Engineer: The target is a transposase IS110-like N-terminal domain-containing protein from Bacteroidota.

Target sequence: MRTVSGLDVHKDSIFMCILDEQGKKREEKFGVTTREIKRLSSVMHTHYVREVCMESTGIYWIPIWRLLENDFALLLVNPQFLKQLPGRKSDVS

Starting antibody Fv, with each chain numbered sequentially: VH: EVKLQESGPSLVKPSQTLSLTCSVTGDSITDKKWSWIRQFPGNRLEYMGFVSRFGYTYYNPSLKSRISITRDTSKNQYYLDLNSVTTEDTAVYYCANASFEYWGQGTTVTVSS VL: DIELTQSPATLSVTPGNSVSISCRASQSFSTEAQQKLLFWYQQKSHESPRLLIKYLSTLESGIPSRFSGSGSGTDFTLSINSVETEDLAVYFCQQQVQPPRTFGGGTKLEIK

Analyst: All structures and binding outcomes here are computed predictions, not measurements.

Engineer: The first round is L:Leu37Asp, with L: marking the light chain, H: the heavy chain and no prefix the target. The leucine rests against Trp61, Trp65 and Leu76. Does binding become more or less favourable?

Analyst: Far less, by prediction. No reliable bound arrangement emerges, so there are no new contacts to read. Burying a carboxylate against these hydrophobic side chains probably costs too much.

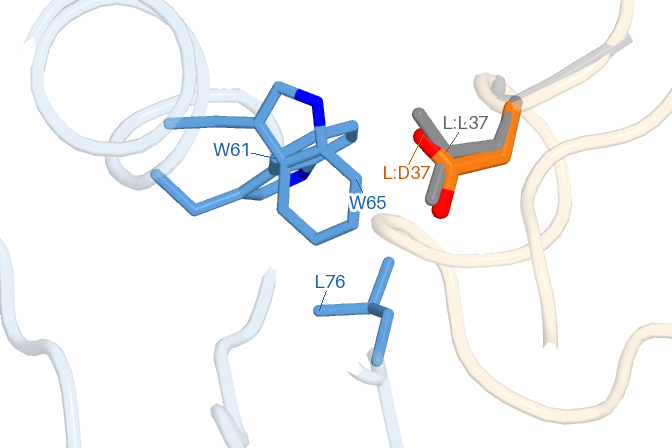
L:Leu37Asp, overlaid on the earlier pose, with the old side chain gray, the new one orange and the target's Trp61, Trp65 and Leu76 blue. Here and below, any dashes link polar atoms that lie close in one sampled model; some don't hold up in repeat predictions, and the text doesn't count them.

Engineer: H:Lys32 lies against Asn70. Is the H:Lys32Arg version a better binder than the best design so far?

Analyst: No, they are predicted to be on par. Arginine only grazes Asn70, suggesting that this contact matters little.

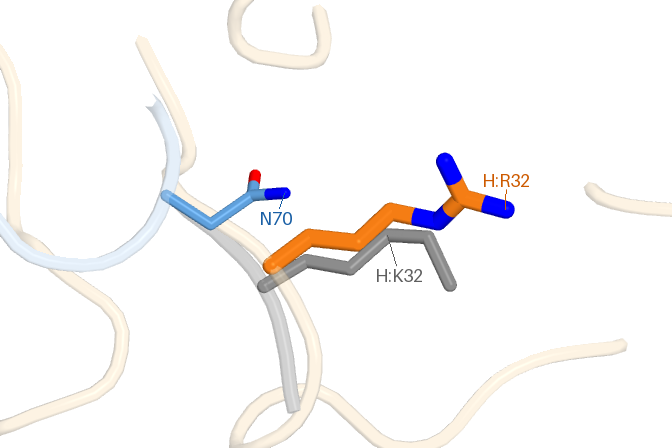
H:Lys32Arg beside the target's Asn70.

Engineer: Is H:Ser52Ala + L:Ala33Gly likely to hurt? The serine skims Asn70 and Asp71, and the alanine sits against Trp61 and Leu76.

Analyst: No, the interaction probably stays the same. H:Ala52 settles against Asp71, L:Gly33 hardly reaches its old neighbours, and H:Arg53 stops packing against Asn70. Small gains and losses may cancel, and the pair is not kept.

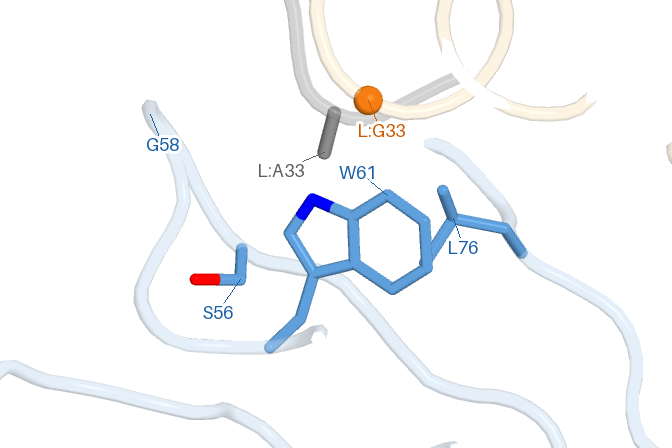
L:Ala33Gly with the target's Ser56, Gly58, Trp61 and Leu76.

Engineer: L:Tyr55 leans on Trp61 and Ile62. Should I prioritize L:Tyr55Trp?

Analyst: There is no particular reason to, as predicted binding is about unchanged. The larger ring trades Ile62 for Trp65 and keeps Trp61. Arg66 loses its salt bridge with H:Glu101 but also its unfavourable closeness to L:Lys54, so the effects may balance.

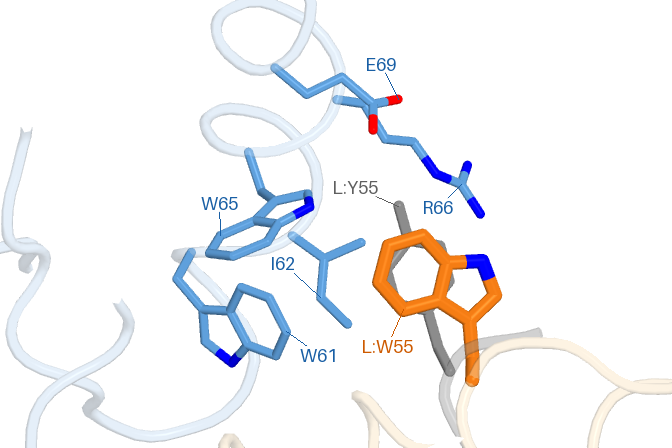
L:Tyr55Trp among the target's Trp61, Ile62, Trp65 and Arg66.

Engineer: Does replacing that same tyrosine through L:Tyr55Arg make a weaker binder?

Analyst: No, modelled binding stays about level. Arginine keeps Ile62, loses Trp61 and brings its positive charge near Arg66. L:Lys54 is no longer close to Arg66, so one repulsion may simply replace another.

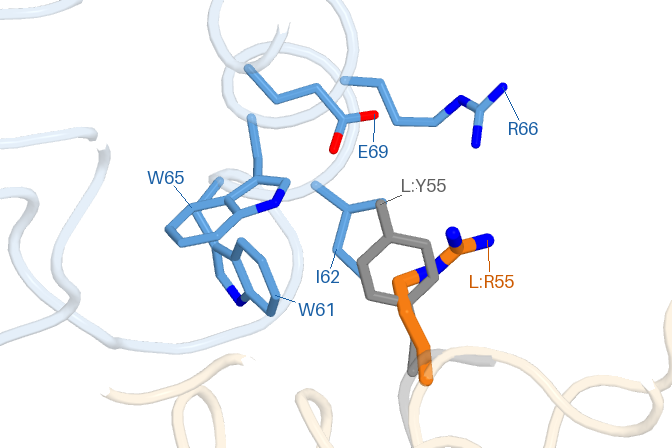
L:Tyr55Arg among the target's Trp61, Ile62, Trp65 and Arg66.

Engineer: What would you expect from H:Ser99Asp + L:Leu37Ile? The serine brushes Glu69, and the leucine contacts Trp61, Trp65 and Leu76.

Analyst: I would expect weaker binding. Isoleucine keeps the leucine's partners, but aspartate puts negative charge near Glu69, and the H:Glu101 salt bridge to Arg66 disappears. Repulsion or the altered branching could be responsible; the pair doesn't separate them.

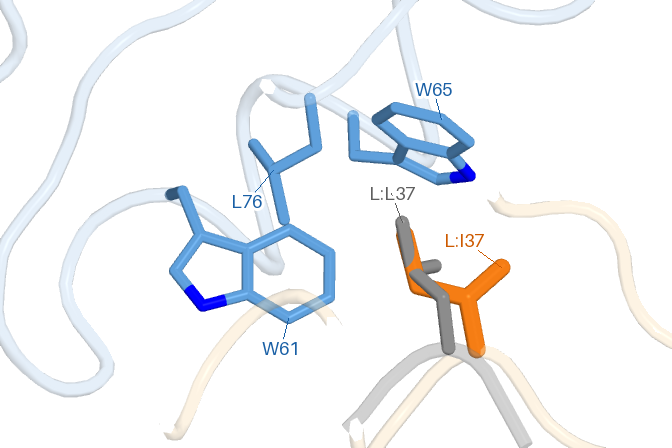
L:Leu37Ile against the target's Trp61, Trp65 and Leu76.

Engineer: L:Gln34, in CDR-L1, packs against Leu76 and hydrogen-bonds to its backbone. How does L:Gln34Arg affect the favourability of binding?

Analyst: It is predicted to go up, making this the best design so far. Arginine keeps both interactions, while the H:Glu101 salt bridge and L:Ala33's contact with Leu76 drop away. Guanidinium may be a better donor to the backbone, but the contacts don't explain the gain.

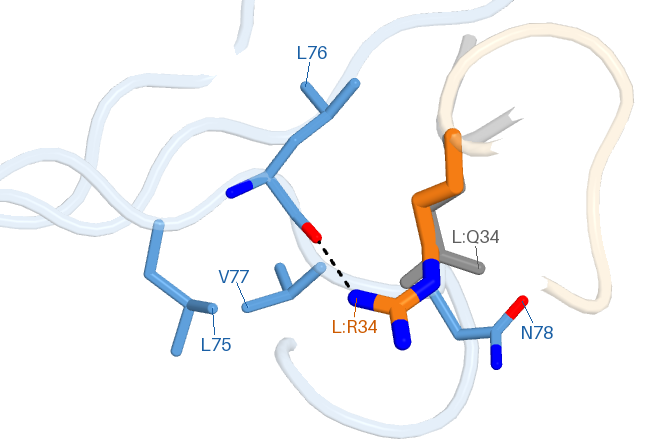
L:Gln34Arg beside the target's Leu75, Leu76, Val77 and Asn78.

Engineer: With that carried forward, is H:Phe50Arg + L:Pro99Val a better binder? The phenylalanine covers Ala73, and the proline just reaches Leu75.

Analyst: No, it is predicted to be far poorer, with no dependable pose. A charge may be unwelcome over Ala73, or losing proline may loosen CDR-L3. Neither swap can be blamed alone.

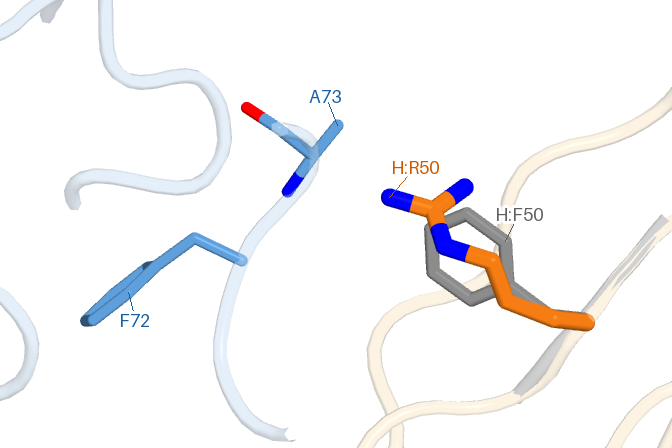
H:Phe50Arg, overlaid on the earlier pose, near the target's Phe72 and Ala73.

Engineer: Would H:Ser52Asn hurt the interaction? That serine has only glancing contact with Asn70 and Asp71.

Analyst: Yes, it likely hurts. Asparagine gains a hydrogen bond to the Asp71 backbone, but H:Arg53 loses its backbone bond to Asn70 and H:Tyr56 its bond to His45. Accommodating the amide seems to disturb the rest of CDR-H2.

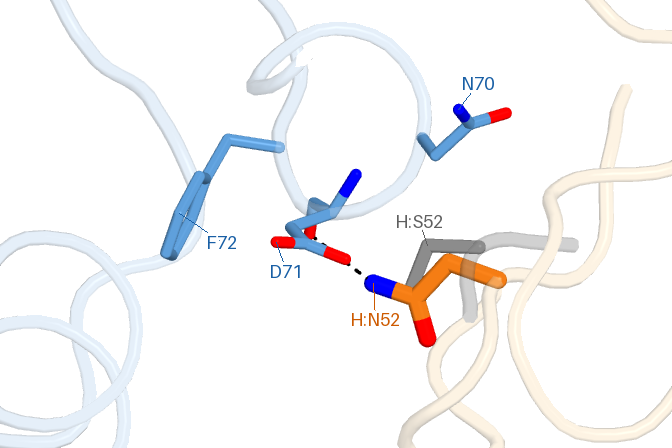
H:Ser52Asn near the target's Asn70, Asp71 and Phe72.

Engineer: H:Phe54 nestles against His45, Asp71 and Phe72. Does H:Phe54Tyr deserve priority?

Analyst: Not especially; computed binding is about the same. The ring keeps its partners, and tyrosine adds hydrogen bonds to Ser41, including its backbone. These may only repay the cost of taking the hydroxyl out of water.

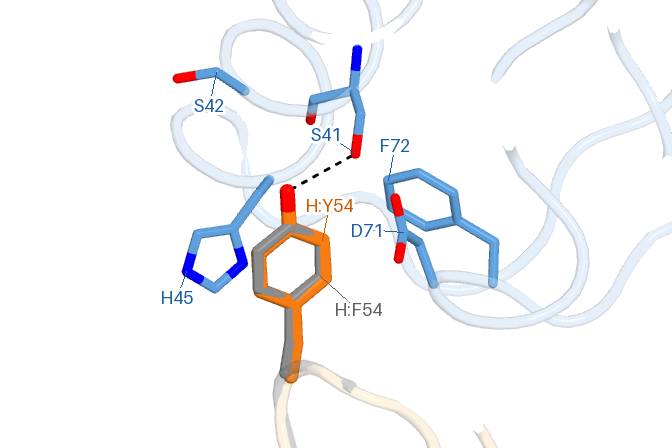
H:Phe54Tyr with the target's Ser41, His45, Asp71 and Phe72.

Engineer: L:Tyr55 now touches Trp61, Ile62, Trp65 and Arg66. Does L:Tyr55Phe weaken binding?

Analyst: No, the prediction is essentially unchanged. Phenylalanine keeps all those contacts, and the H:Glu101 salt bridge to Arg66 returns. The hydroxyl appears dispensable, but tyrosine stays.

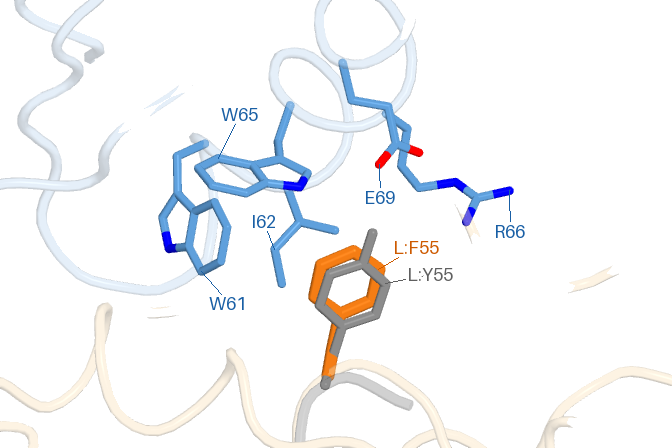
L:Tyr55Phe among the target's Trp61, Ile62, Trp65 and Arg66.

Engineer: H:Trp34, in CDR-H1, has no lasting contact with the target. What should H:Trp34Ile do, if anything?

Analyst: It is expected to strengthen binding, and this becomes the best design so far. Isoleucine makes no steady contact either, but H:Ala98 now packs against Glu69. The effect is presumably indirect, perhaps through how the heavy-chain loops settle.

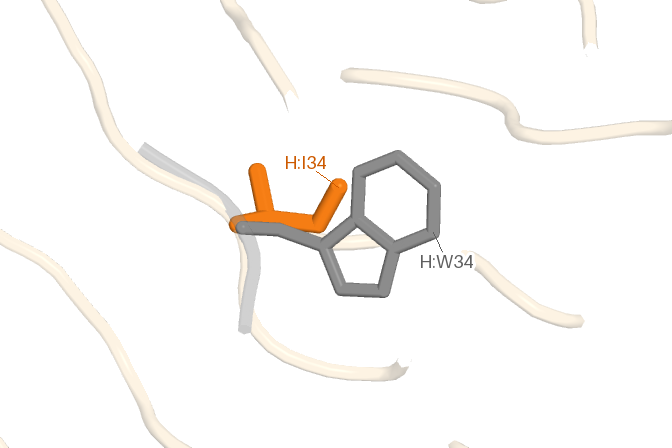
H:Trp34Ile, with no target residue close enough to be drawn.

Engineer: In this design L:Tyr55 meets Trp61, Ile62 and Arg66. Which way does L:Tyr55Lys move the favourability of binding?

Analyst: Sharply down, in the prediction. Lysine keeps Trp61 and Ile62 but not Arg66, and L:Lys36 loses contact with Ile59. Charge alone can't explain this, since arginine is tolerated in an earlier design. Lysine may lack a flat group to substitute for the ring, or the intervening swaps may matter.

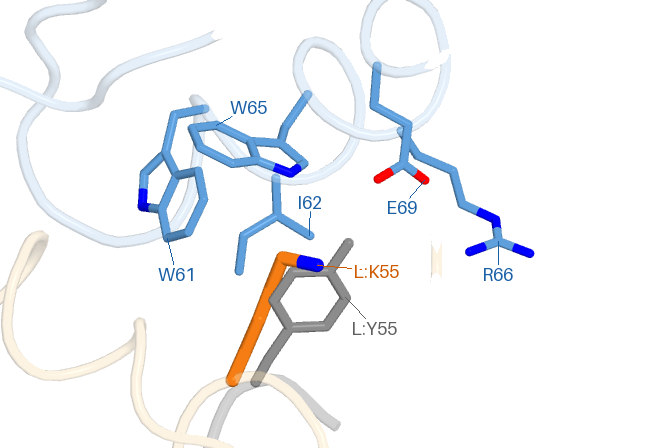
L:Tyr55Lys among the target's Trp61, Ile62, Trp65 and Arg66.

Engineer: Does H:Ser52Thr + H:Tyr56His beat the best design so far? The serine now touches Asp71 and hydrogen-bonds to its backbone. The tyrosine bonds to His45 and lies against Arg50 and Phe72.

Analyst: Yes, it is the better predicted binder, and both swaps carry forward. Threonine packs against Asp71 and Phe72, while histidine keeps only Arg50. Both hydrogen bonds go, as does H:Arg53's packing against Asn70. Threonine's methyl may improve the fit at Phe72, but neither swap can take the credit alone.

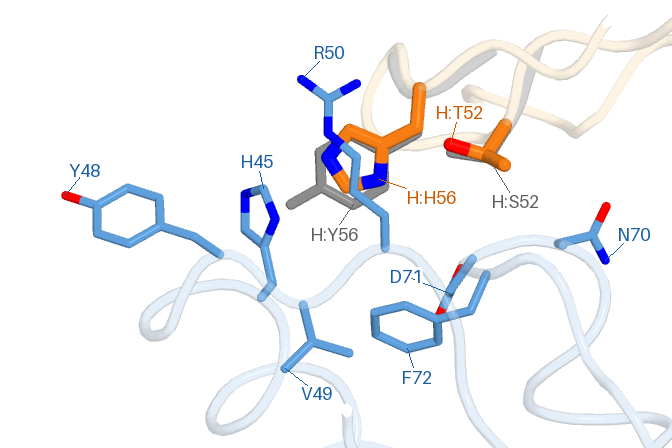
H:Ser52Thr + H:Tyr56His near the target's His45, Arg50, Asp71 and Phe72.

Engineer: L:Leu37 still sits against Trp61, Trp65 and Leu76. Is L:Leu37Tyr likely to do harm?

Analyst: Yes, the predicted loss is large. Tyrosine reaches the same residues, and H:His56 gains a hydrogen bond to the Val49 backbone. However, H:Lys33 loses its bond to the Phe72 backbone, and L:Tyr55 loses contact with Trp65. The bulkier ring probably shifts how the antibody sits.

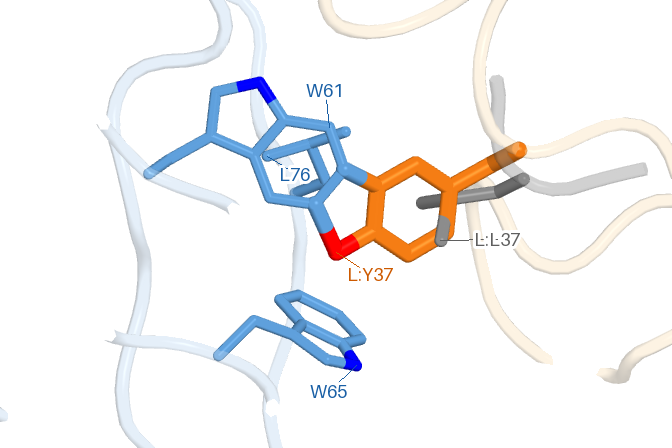
L:Leu37Tyr against the target's Trp61, Trp65 and Leu76.

Engineer: L:Arg34 bonds to the Leu76 backbone and packs against Leu76 and Asn78. Should L:Arg34Ala be a priority?

Analyst: No, deprioritize it, because predicted binding falls. Alanine scarcely reaches Leu76 and has no side-chain donor, and H:Lys33 loses its bond to Phe72. This position seems to need reach and hydrogen bonding.

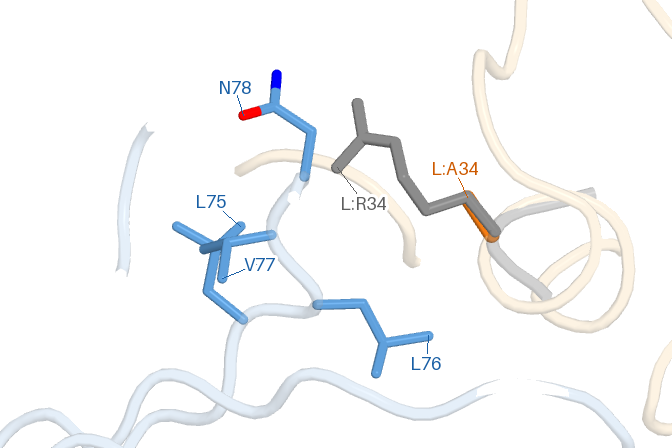
L:Arg34Ala beside the target's Leu75, Leu76, Val77 and Asn78.

Engineer: Does L:Leu37Val, at the leucine touching Trp61, Trp65 and Leu76, give a weaker binder?

Analyst: Yes, much weaker by prediction. Valine reaches only Trp61, and L:Tyr55 loses Trp65. Added packing of H:Arg53 against Asn70 and L:Arg34 against Val77 doesn't compensate. Given the aspartate and tyrosine results, this patch seems to need leucine's size and shape as well as its hydrophobicity.

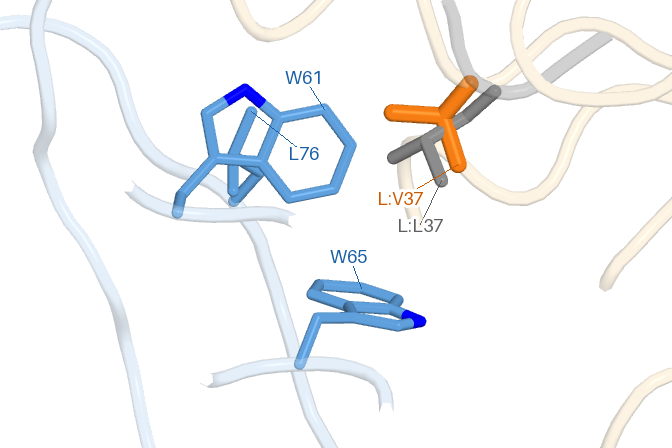
L:Leu37Val near the target's Trp61, Trp65 and Leu76.

Engineer: Which design is best overall?

Analyst: The one carrying L:Gln34Arg + H:Trp34Ile + H:Ser52Thr + H:Tyr56His. It is predicted to bind far better than the start, with a confidently modelled interface.

Its sequence is: VH: EVKLQESGPSLVKPSQTLSLTCSVTGDSITDKKISWIRQFPGNRLEYMGFVTRFGHTYYNPSLKSRISITRDTSKNQYYLDLNSVTTEDTAVYYCANASFEYWGQGTTVTVSS VL: DIELTQSPATLSVTPGNSVSISCRASQSFSTEARQKLLFWYQQKSHESPRLLIKYLSTLESGIPSRFSGSGSGTDFTLSINSVETEDLAVYFCQQQVQPPRTFGGGTKLEIK

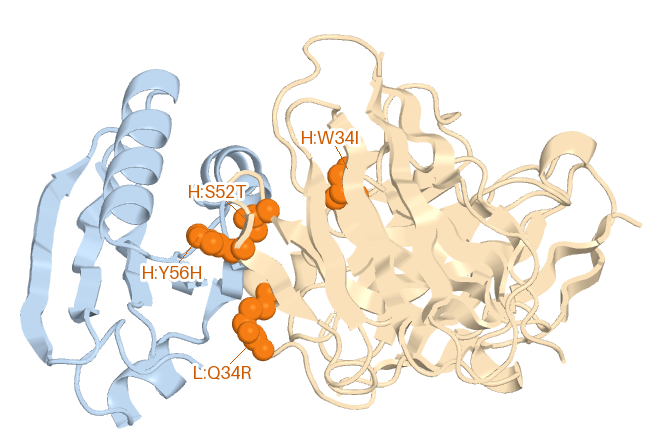
The final complex, with the target pale blue, the binder pale orange and the side chains that differ from the start as orange spheres.

Engineer: What does this target want from a binder?

Analyst: The predictions favor a closely fitted hydrophobic contact over Trp61, Trp65 and Leu76, with leucine at L:37. Beside it, L:55 accepts tyrosine, phenylalanine or tryptophan, and arginine in the starting design. At L:34 they favor a long donor, preferably arginine, reaching the Leu76 backbone.

The heavy chain holds the stretch from Glu69 to Ala73. H:Lys33 supplies hydrogen bonds, H:Arg53 pairs with Asp71, and aromatic rings at H:50 and H:54 cover Ala73 and Phe72. The predictions also favor threonine at H:52 together with histidine at H:56, and isoleucine at H:34, away from the contact surface.

They argue against aspartate, tyrosine or valine at L:37, lysine at L:55, alanine at L:34 and asparagine at H:52. The pairs H:Ser99Asp + L:Leu37Ile and H:Phe50Arg + L:Pro99Val are also disfavored. An extra hydrogen bond or salt bridge does not by itself promise stronger predicted binding here.